Student: Let me start with the two sequences. The target is a phage metallopeptidase domain-containing protein from Eubacteriales.
Target sequence: MKAEFPFPDRVGSREELVRDIHYHKIPQEDISRIADRAWNTGVTAAEGILDKYPGRSIWEVIKQEGLHVIKVDEDNVIGGMRCFSEYYSGRKTITLYLKSVKMWAAENKLSLKYGEELILAHEFYHHLECSSMGLTSDQYMVPRLTVGRRRMGKSGIRALSEIGAHGFARTFYAAGRH
Starting binder, a 64-residue minibinder: SKEKEKEKKKLLEELEEIDEFLEKVYKVNDDGDDEDNYEIRIPLLGEEFYEKLKKINEKLAEAE

Computed backbone of the complex, before any changes:
């Protein structure tokens, strides 16, 4: 029996927008277009990495790109939110919270090692965004707040960066595990 | 109606609070010695957080 890939496919990844804090500011006619663009940004990025590092695992790619991976055998809960991993741009570091990653991998019927790789691929996309591509979230800008509040200006849509990360990970693993 | 407008305002206020929290999570401005002009922390969060946001957005759509 084949396990389903744990991250959404292209169609399913549009659900990220419904879950974004700025969703209500996005005209419905724009939803499909911006989700598809974000997904394709992730696909294109993965194709570039696969061309640059043929046959290399995500671990090897991360090492060659100058990133550090830290595995911590504990949970991280931020304001009641379970955190599986973090990318820090200034330190070029991806942290994996192994207790949560183990639970996630088991829930998806994955080995721990494969679960780690999928999460690393997801976070590596955010490294690409911060280091060379620009944030996928910035592909669509919405007003942040009313003038009567101090938080004026515009914001990107964080969900678009997640959609891009999903497209990246699925494309990187399209032919199976490296 | 007045009741729908009151519920919409409450939901929008809840989203603003979440946005402020997320800004502090994502845009790490470490006032220490670190000279990263721009440090971003991007966590991978669990489904329960996102389900909360989805429910708020669904209620907003019903109020409109």
């Amino acid at each position: 029996m084949k396990a389903e890939f744990p991250f959404p496919d292209r169609v399913g990844s549009r659900e990220e927008l419904v879950r974004d804090i700025h969703y209500h500011k996005i005209p419905q006619e724009d939803i499909s277009r911006i989700a598809d663009r974000a997904w394709n940004t992730g696909v294109t990025a993965a194709e570039g990495i696969l061309d640059k590092y043929p046959g290399r695992s995500i671990w090897e790619v991360i090492k060659q790109e100058g990133l550090h991976v830290i595995k911590v055998d504990e949970d991280n809960v931020i304001g009641g939110m379970r955190c599986f991993s973090e990318y820090y741009s200034g330190r070029k570091t991806i942290t994996l919270y192994l207790k949560s990653v183990k639970m996630w991998a088991a829930e998806n019927k994955l080995s721990l090692k494969y679960g780690e790789e999928l999460i690393l691929a997801h976070e590596f996309y955010h490294h690409l965004e911060c280091s060379s591509m620009g944030l996928t979230s910035d592909q669509y800008m919405v007003p942040r707040l009313t003038v009567g509040r101090r938080r004026m200006g515009k914001s990107g849509i964080r969900a678009l960066s997640e959609i891009g990360a999903h497209g990246f990970a699925r494309t990187f693993y399209a032919a199976g595990r490296h | 109606s007045k009741e729908k407008e009151k519920e919409k305002k409450k939901l929008l206020e809840e989203l603003e609070e979440i946005d402020e929290f997320l800004e502090k999570v994502y845009k790490v401005n470490d006032d220490g010695d670190d000279e990263d002009n721009y440090e971003i922390r991007i966590p991978l969060l669990g489904e329960e957080f996102y389900e909360k946001l989805k429910k708020i957005n669904e209620k907003l759509a019903e109020a409109e």
How does the binder sit on the target?

Tutor: It uses two helices joined by a loop and a short strand. In the model, the backbone of binder residues 40 to 45 pairs with the target's edge strand, F84 to Y88, close to the target helix carrying H122, E123 and H126, the HExxH motif typical of zinc metallopeptidases. The binder's first helix lays L15 and I18 on the target's I21 and points D19 and E23 at target arginines. Its second helix covers the target's R19, and the side chain of N57 hydrogen-bonds to the backbone of the target's V18 and D20. Keep in mind that the structures and the outcomes are all computed: they express how good an interface is expected to be, and no experiment backs them.

Student: The first trial is L44F, in the binder's strand. Does this variant bind more tightly than the starting design?

Tutor: Yes, tighter binding is predicted, so L44F is carried forward. L44 touches the target's F84, I119 and H122. F44 keeps those and the backbone pairing with F84 and S85, and adds F7, S85 and W104. A likely reason is that the larger aromatic ring fills more of this mostly greasy pocket.

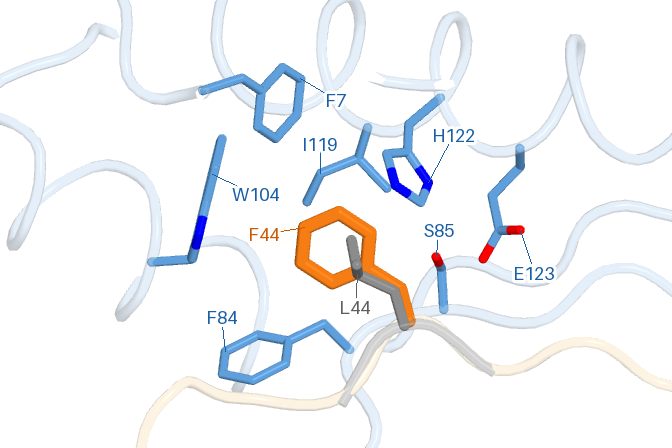
L44F, with the old side chain in gray, the new one in orange and the target's F7, F84, S85, W104, I119, H122 and E123 in blue. The close-ups each come from a single predicted structure, whose polar contacts are dashed; the text goes by what most predictions agree on, which may be fewer bonds.

Student: Next is F49E, at the start of the second helix. Does predicted binding rise?

Tutor: No, it falls, and by a large margin in the predictions. The best design so far still has F49. That phenylalanine rests on the target's M81, and E49 stays in touch with the same residue. The trouble is probably the charge: a carboxylate gains little from a greasy methionine and gives up its water to sit there.

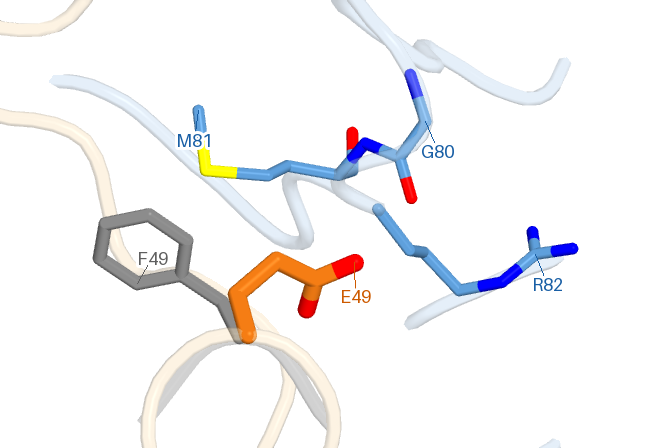
F49E beside the target's G80, M81 and R82.

Student: Then P43S, in the middle of the strand. Is it an improvement or a liability?

Tutor: A liability, according to the predictions, so P43 stays. The contacts alone would not suggest it. P43 only grazes the target's C83, S85, E86 and E123, whereas S43 hydrogen-bonds to the target's E86, and the binder's R41 gains a salt bridge with that same residue. On the other side, the binder's L15 loses its packing on I21. Perhaps the rigidity that proline gives the strand is worth more than the new polar contact.

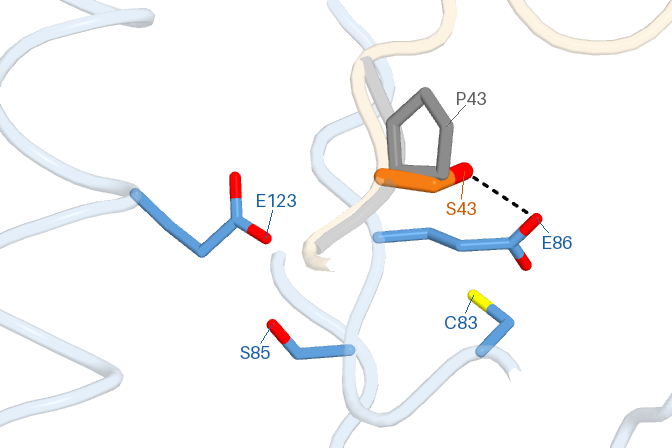
P43S beside the target's C83, S85, E86 and E123.

Student: Back to position 49, now with F49L. Tighter or looser?

Tutor: Neither, really; predicted binding is about the same, and F49 is kept. L49 still packs on the target's M81. Set beside F49E, this suggests that the spot asks for a hydrophobic side chain more than for an aromatic one.

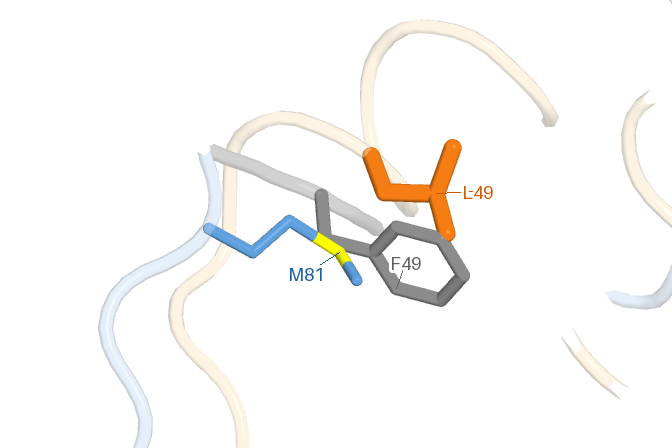
F49L beside the target's M81.

Student: The next trial makes two substitutions together: Y26E in the first helix and L53I in the second. Does predicted binding drop?

Tutor: No, it climbs, and the pair joins L44F in the best design so far. Y26 packs on the target's R158, while E26 forms a salt bridge with it, as suits an acid beside an arginine. The binder's E23 gives up its own salt bridge to R158 in the process. I53 keeps the target's R19 and I21 and adds D20. The two changes came together, so neither can claim the gain.

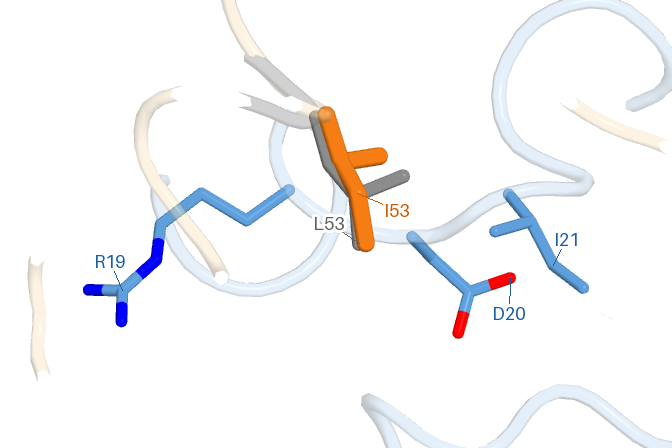
L53I, one of the two substitutions, beside the target's R19, D20 and I21.

Student: Now G46S, in the turn after the strand. Does this variant bind more tightly than the best design so far?

Tutor: No, binding is predicted to be essentially unchanged, and G46 remains. The backbone hydrogen bond to the target's R82 survives, and S46 also packs on R82 and F84. Meanwhile the binder's V28 loses its contact with the target's Y88. A small polar side chain seems to be tolerated here without adding much.

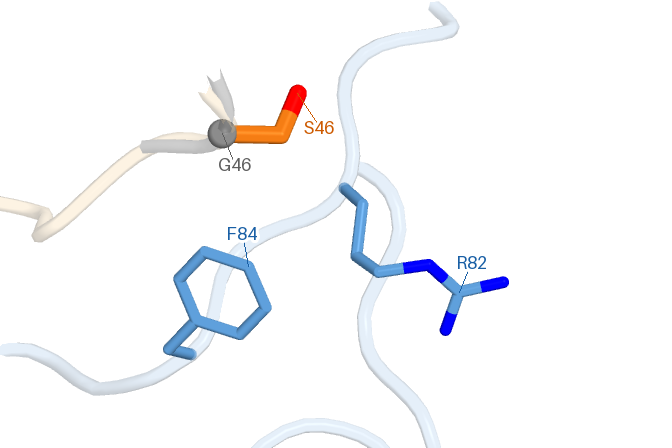
G46S beside the target's R82 and F84.

Student: F49E comes round again, this time on the improved design. Does predicted binding rise?

Tutor: No, it falls, and again the predicted loss is large, so F49 stays. As before, E49 replaces a phenylalanine on the target's M81 and still touches it. The result repeats on a different background, which strengthens the inference that a charge is unwelcome against that methionine.

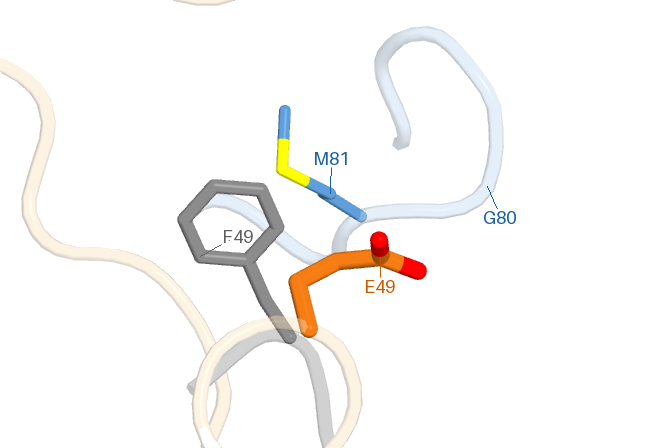
F49E on the improved design, beside the target's G80 and M81.

Student: What about F44W, one step larger at the strand position that changed first? Improvement or liability?

Tutor: A liability, by prediction, and F44 is retained. W44 still reaches the target's F7, F84, W104, I119 and H122 and keeps the backbone pairing, but it loses its packing on S85. The contact list barely changes, so the reason is uncertain; the bulkier side chain may simply be too big for the pocket.

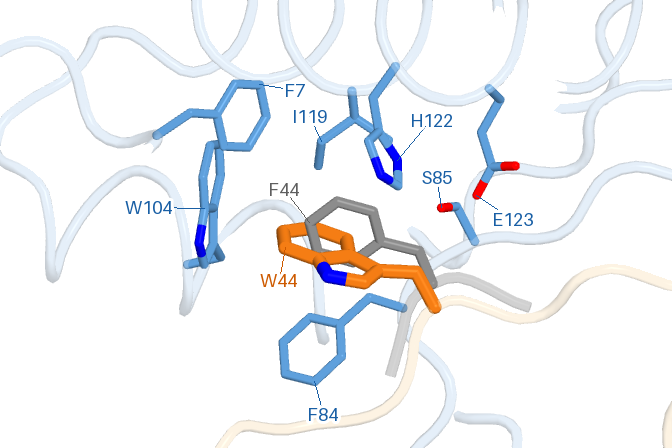
F44W beside the target's F7, F84, S85, W104, I119, H122 and E123.

Student: The following trial pairs I40L, just before the strand, with G46S. Tighter or looser?

Tutor: Neither; the predictions put it level with the best design so far, which is left as it is. L40 keeps everything I40 has: the backbone hydrogen bonds to the target's S89 and the packing on C130. S46 keeps its backbone bond to R82 and packs on F84. Leucine and isoleucine are equally greasy and alike in size, so an even result is unsurprising.

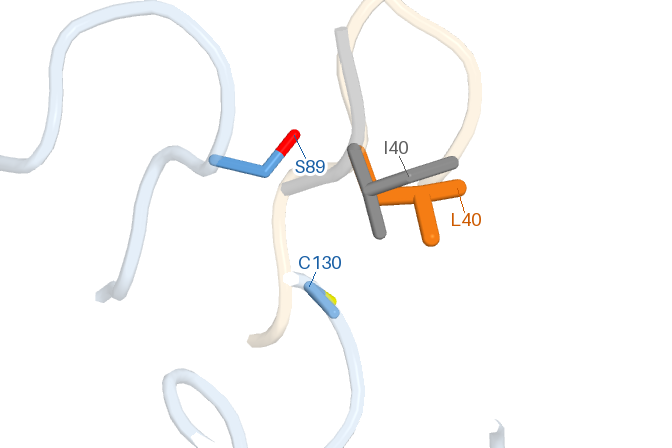
I40L, one of the two substitutions, beside the target's S89 and C130.

Student: Next, K54Y and N57W together, both in the second helix. Does predicted binding drop?

Tutor: Yes, it drops, and steeply, so K54 and N57 both stay. Y54 holds the same target residues as K54, V18 and R19. N57 hydrogen-bonds to the backbone of V18 and D20, but W57 keeps only the bond to D20, while packing on Y23 and H24. Elsewhere, the binder's L12 and L60 lose the target's H24, and G46 loses its backbone bond to R82. Tryptophan is much bulkier than asparagine and may push the helix out of place, though the trial cannot separate the two changes.

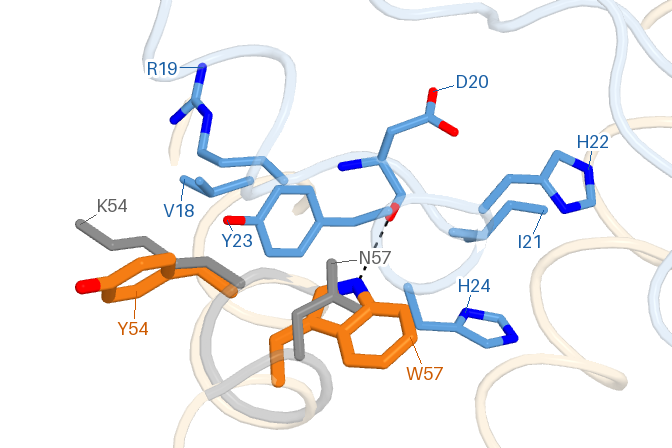
N57W and K54Y beside the target's V18, R19, D20, I21, H22, Y23 and H24.

Student: I40L now comes by itself. Does this variant bind more tightly than the best design so far?

Tutor: No, the prediction is essentially unchanged, and I40 is kept. L40 again has the backbone bonds to the target's S89 and the packing on C130. The binder's V28 loses Y88, at no visible cost. The swap looks neutral with or without G46S.

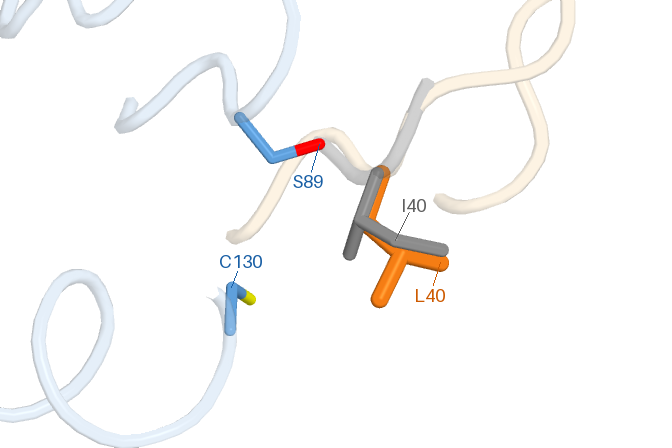
I40L on its own, beside the target's S89 and C130.

Student: And L45Y, at the end of the strand? Does predicted binding rise?

Tutor: No, it stays flat, and L45 remains. The side chain trades one target neighbor for another: L45 packs on C83, Y45 on M81. The binder's P43 picks up I78 and C83, while F44 loses S85. Tyrosine is still largely hydrophobic, which may be why it is tolerated.

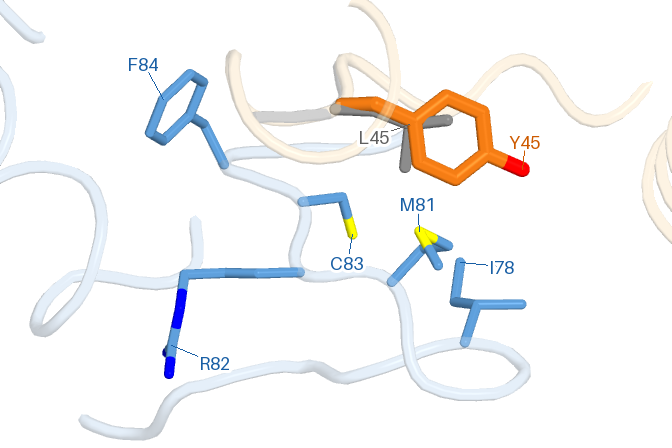
L45Y beside the target's I78, M81, R82, C83 and F84.

Student: Then E26L and K54R together, one in each helix. Improvement or liability?

Tutor: A liability, the predictions say, so E26 and K54 stay. L26 still packs on the target's R158 but cannot form the salt bridge that E26 makes. R54 gains a salt bridge with the target's E15, yet sits near the like-charged R19 and no longer touches V18. Losing the acid beside R158 is a plausible cause, but K54R may share the blame.

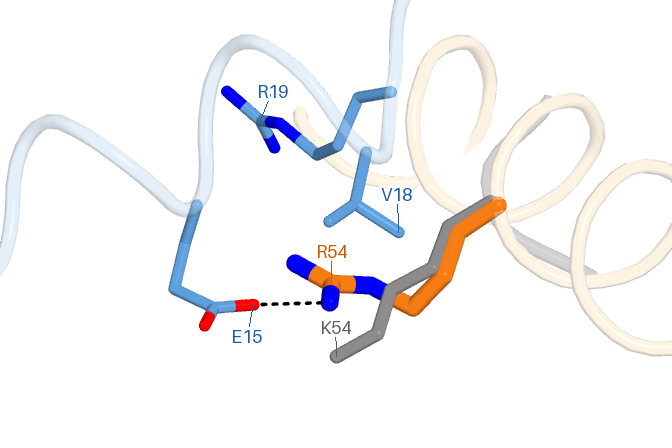
K54R, one of the two substitutions, beside the target's E15, V18 and R19.

Student: Another pair, both in the strand: R41Y and L45I. Tighter or looser?

Tutor: Looser, by prediction, and the best design so far stands. R41 has a salt bridge with the target's E86 and packs on Y88. Y41 replaces the salt bridge with a hydrogen bond to E86 and packs on both residues. I45 moves from C83 to M81. Giving up a positive charge beside a glutamate may well hurt, but L45I was changed too, so the cause stays open.

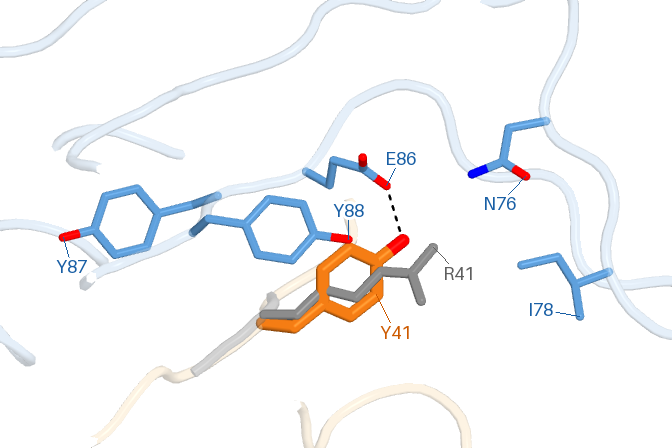
R41Y, one of the two substitutions, beside the target's N76, I78, E86, Y87 and Y88.

Student: And D30I in the loop with Y50K in the second helix? Does predicted binding drop?

Tutor: No, it holds steady, and neither change is adopted. Residue 30 has no steady target contact before or after. Y50 packs on the target's R19; K50 does too, and adds a salt bridge with the target's E16. Lysine's attraction to E16 may be offset by its repulsion from R19.

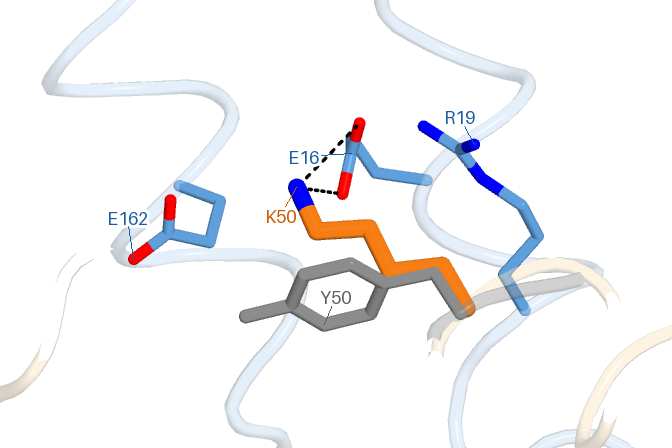
Y50K, one of the two substitutions, beside the target's E16, R19 and E162.

Student: So which design comes out on top?

Tutor: The one carrying L44F, Y26E and L53I, with no later trial ranked above it. It is predicted to be far better than the starting design.
Final binder sequence: SKEKEKEKKKLLEELEEIDEFLEKVEKVNDDGDDEDNYEIRIPFLGEEFYEKIKKINEKLAEAE

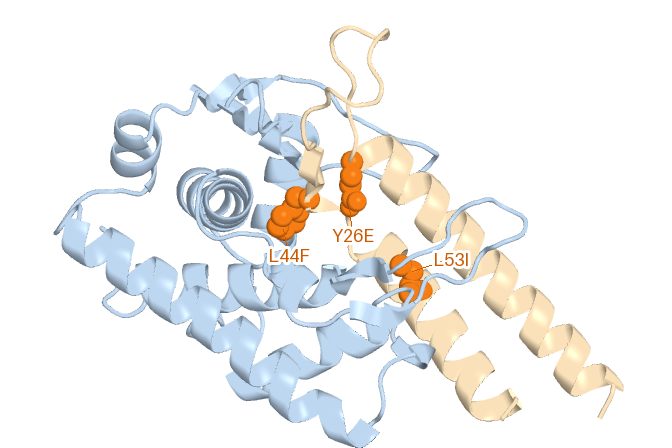
The whole final complex, with the target in pale blue, the binder in pale orange and the side chains that differ from the start as orange spheres.

Student: What, then, does this target want from a binder?

Tutor: The predictions favor a strand paired with the target's F84 to Y88, with a phenylalanine at position 44: leucine and tryptophan both rank lower. Position 49, over the target's M81, needs a hydrophobic side chain; phenylalanine and leucine rank alike, and glutamate should be avoided. Proline is favored at 43.

Other lessons are less certain, because substitutions came in pairs. An acid at 26 suits the target's R158, isoleucine at 53 fits beside I21, and arginine at 41 suits E86. Lysine at 54 and asparagine at 57 are best left alone, with particular caution about bulky aromatics there. Positions 40, 45 and 46 look forgiving of the single changes tried, and 50 accepts lysine, at least alongside D30I. The binder's D19 and E23, facing target arginines, and L15 and I18, on I21, also appear to carry the interface, but no trial changes them, so their importance is inferred from contacts alone.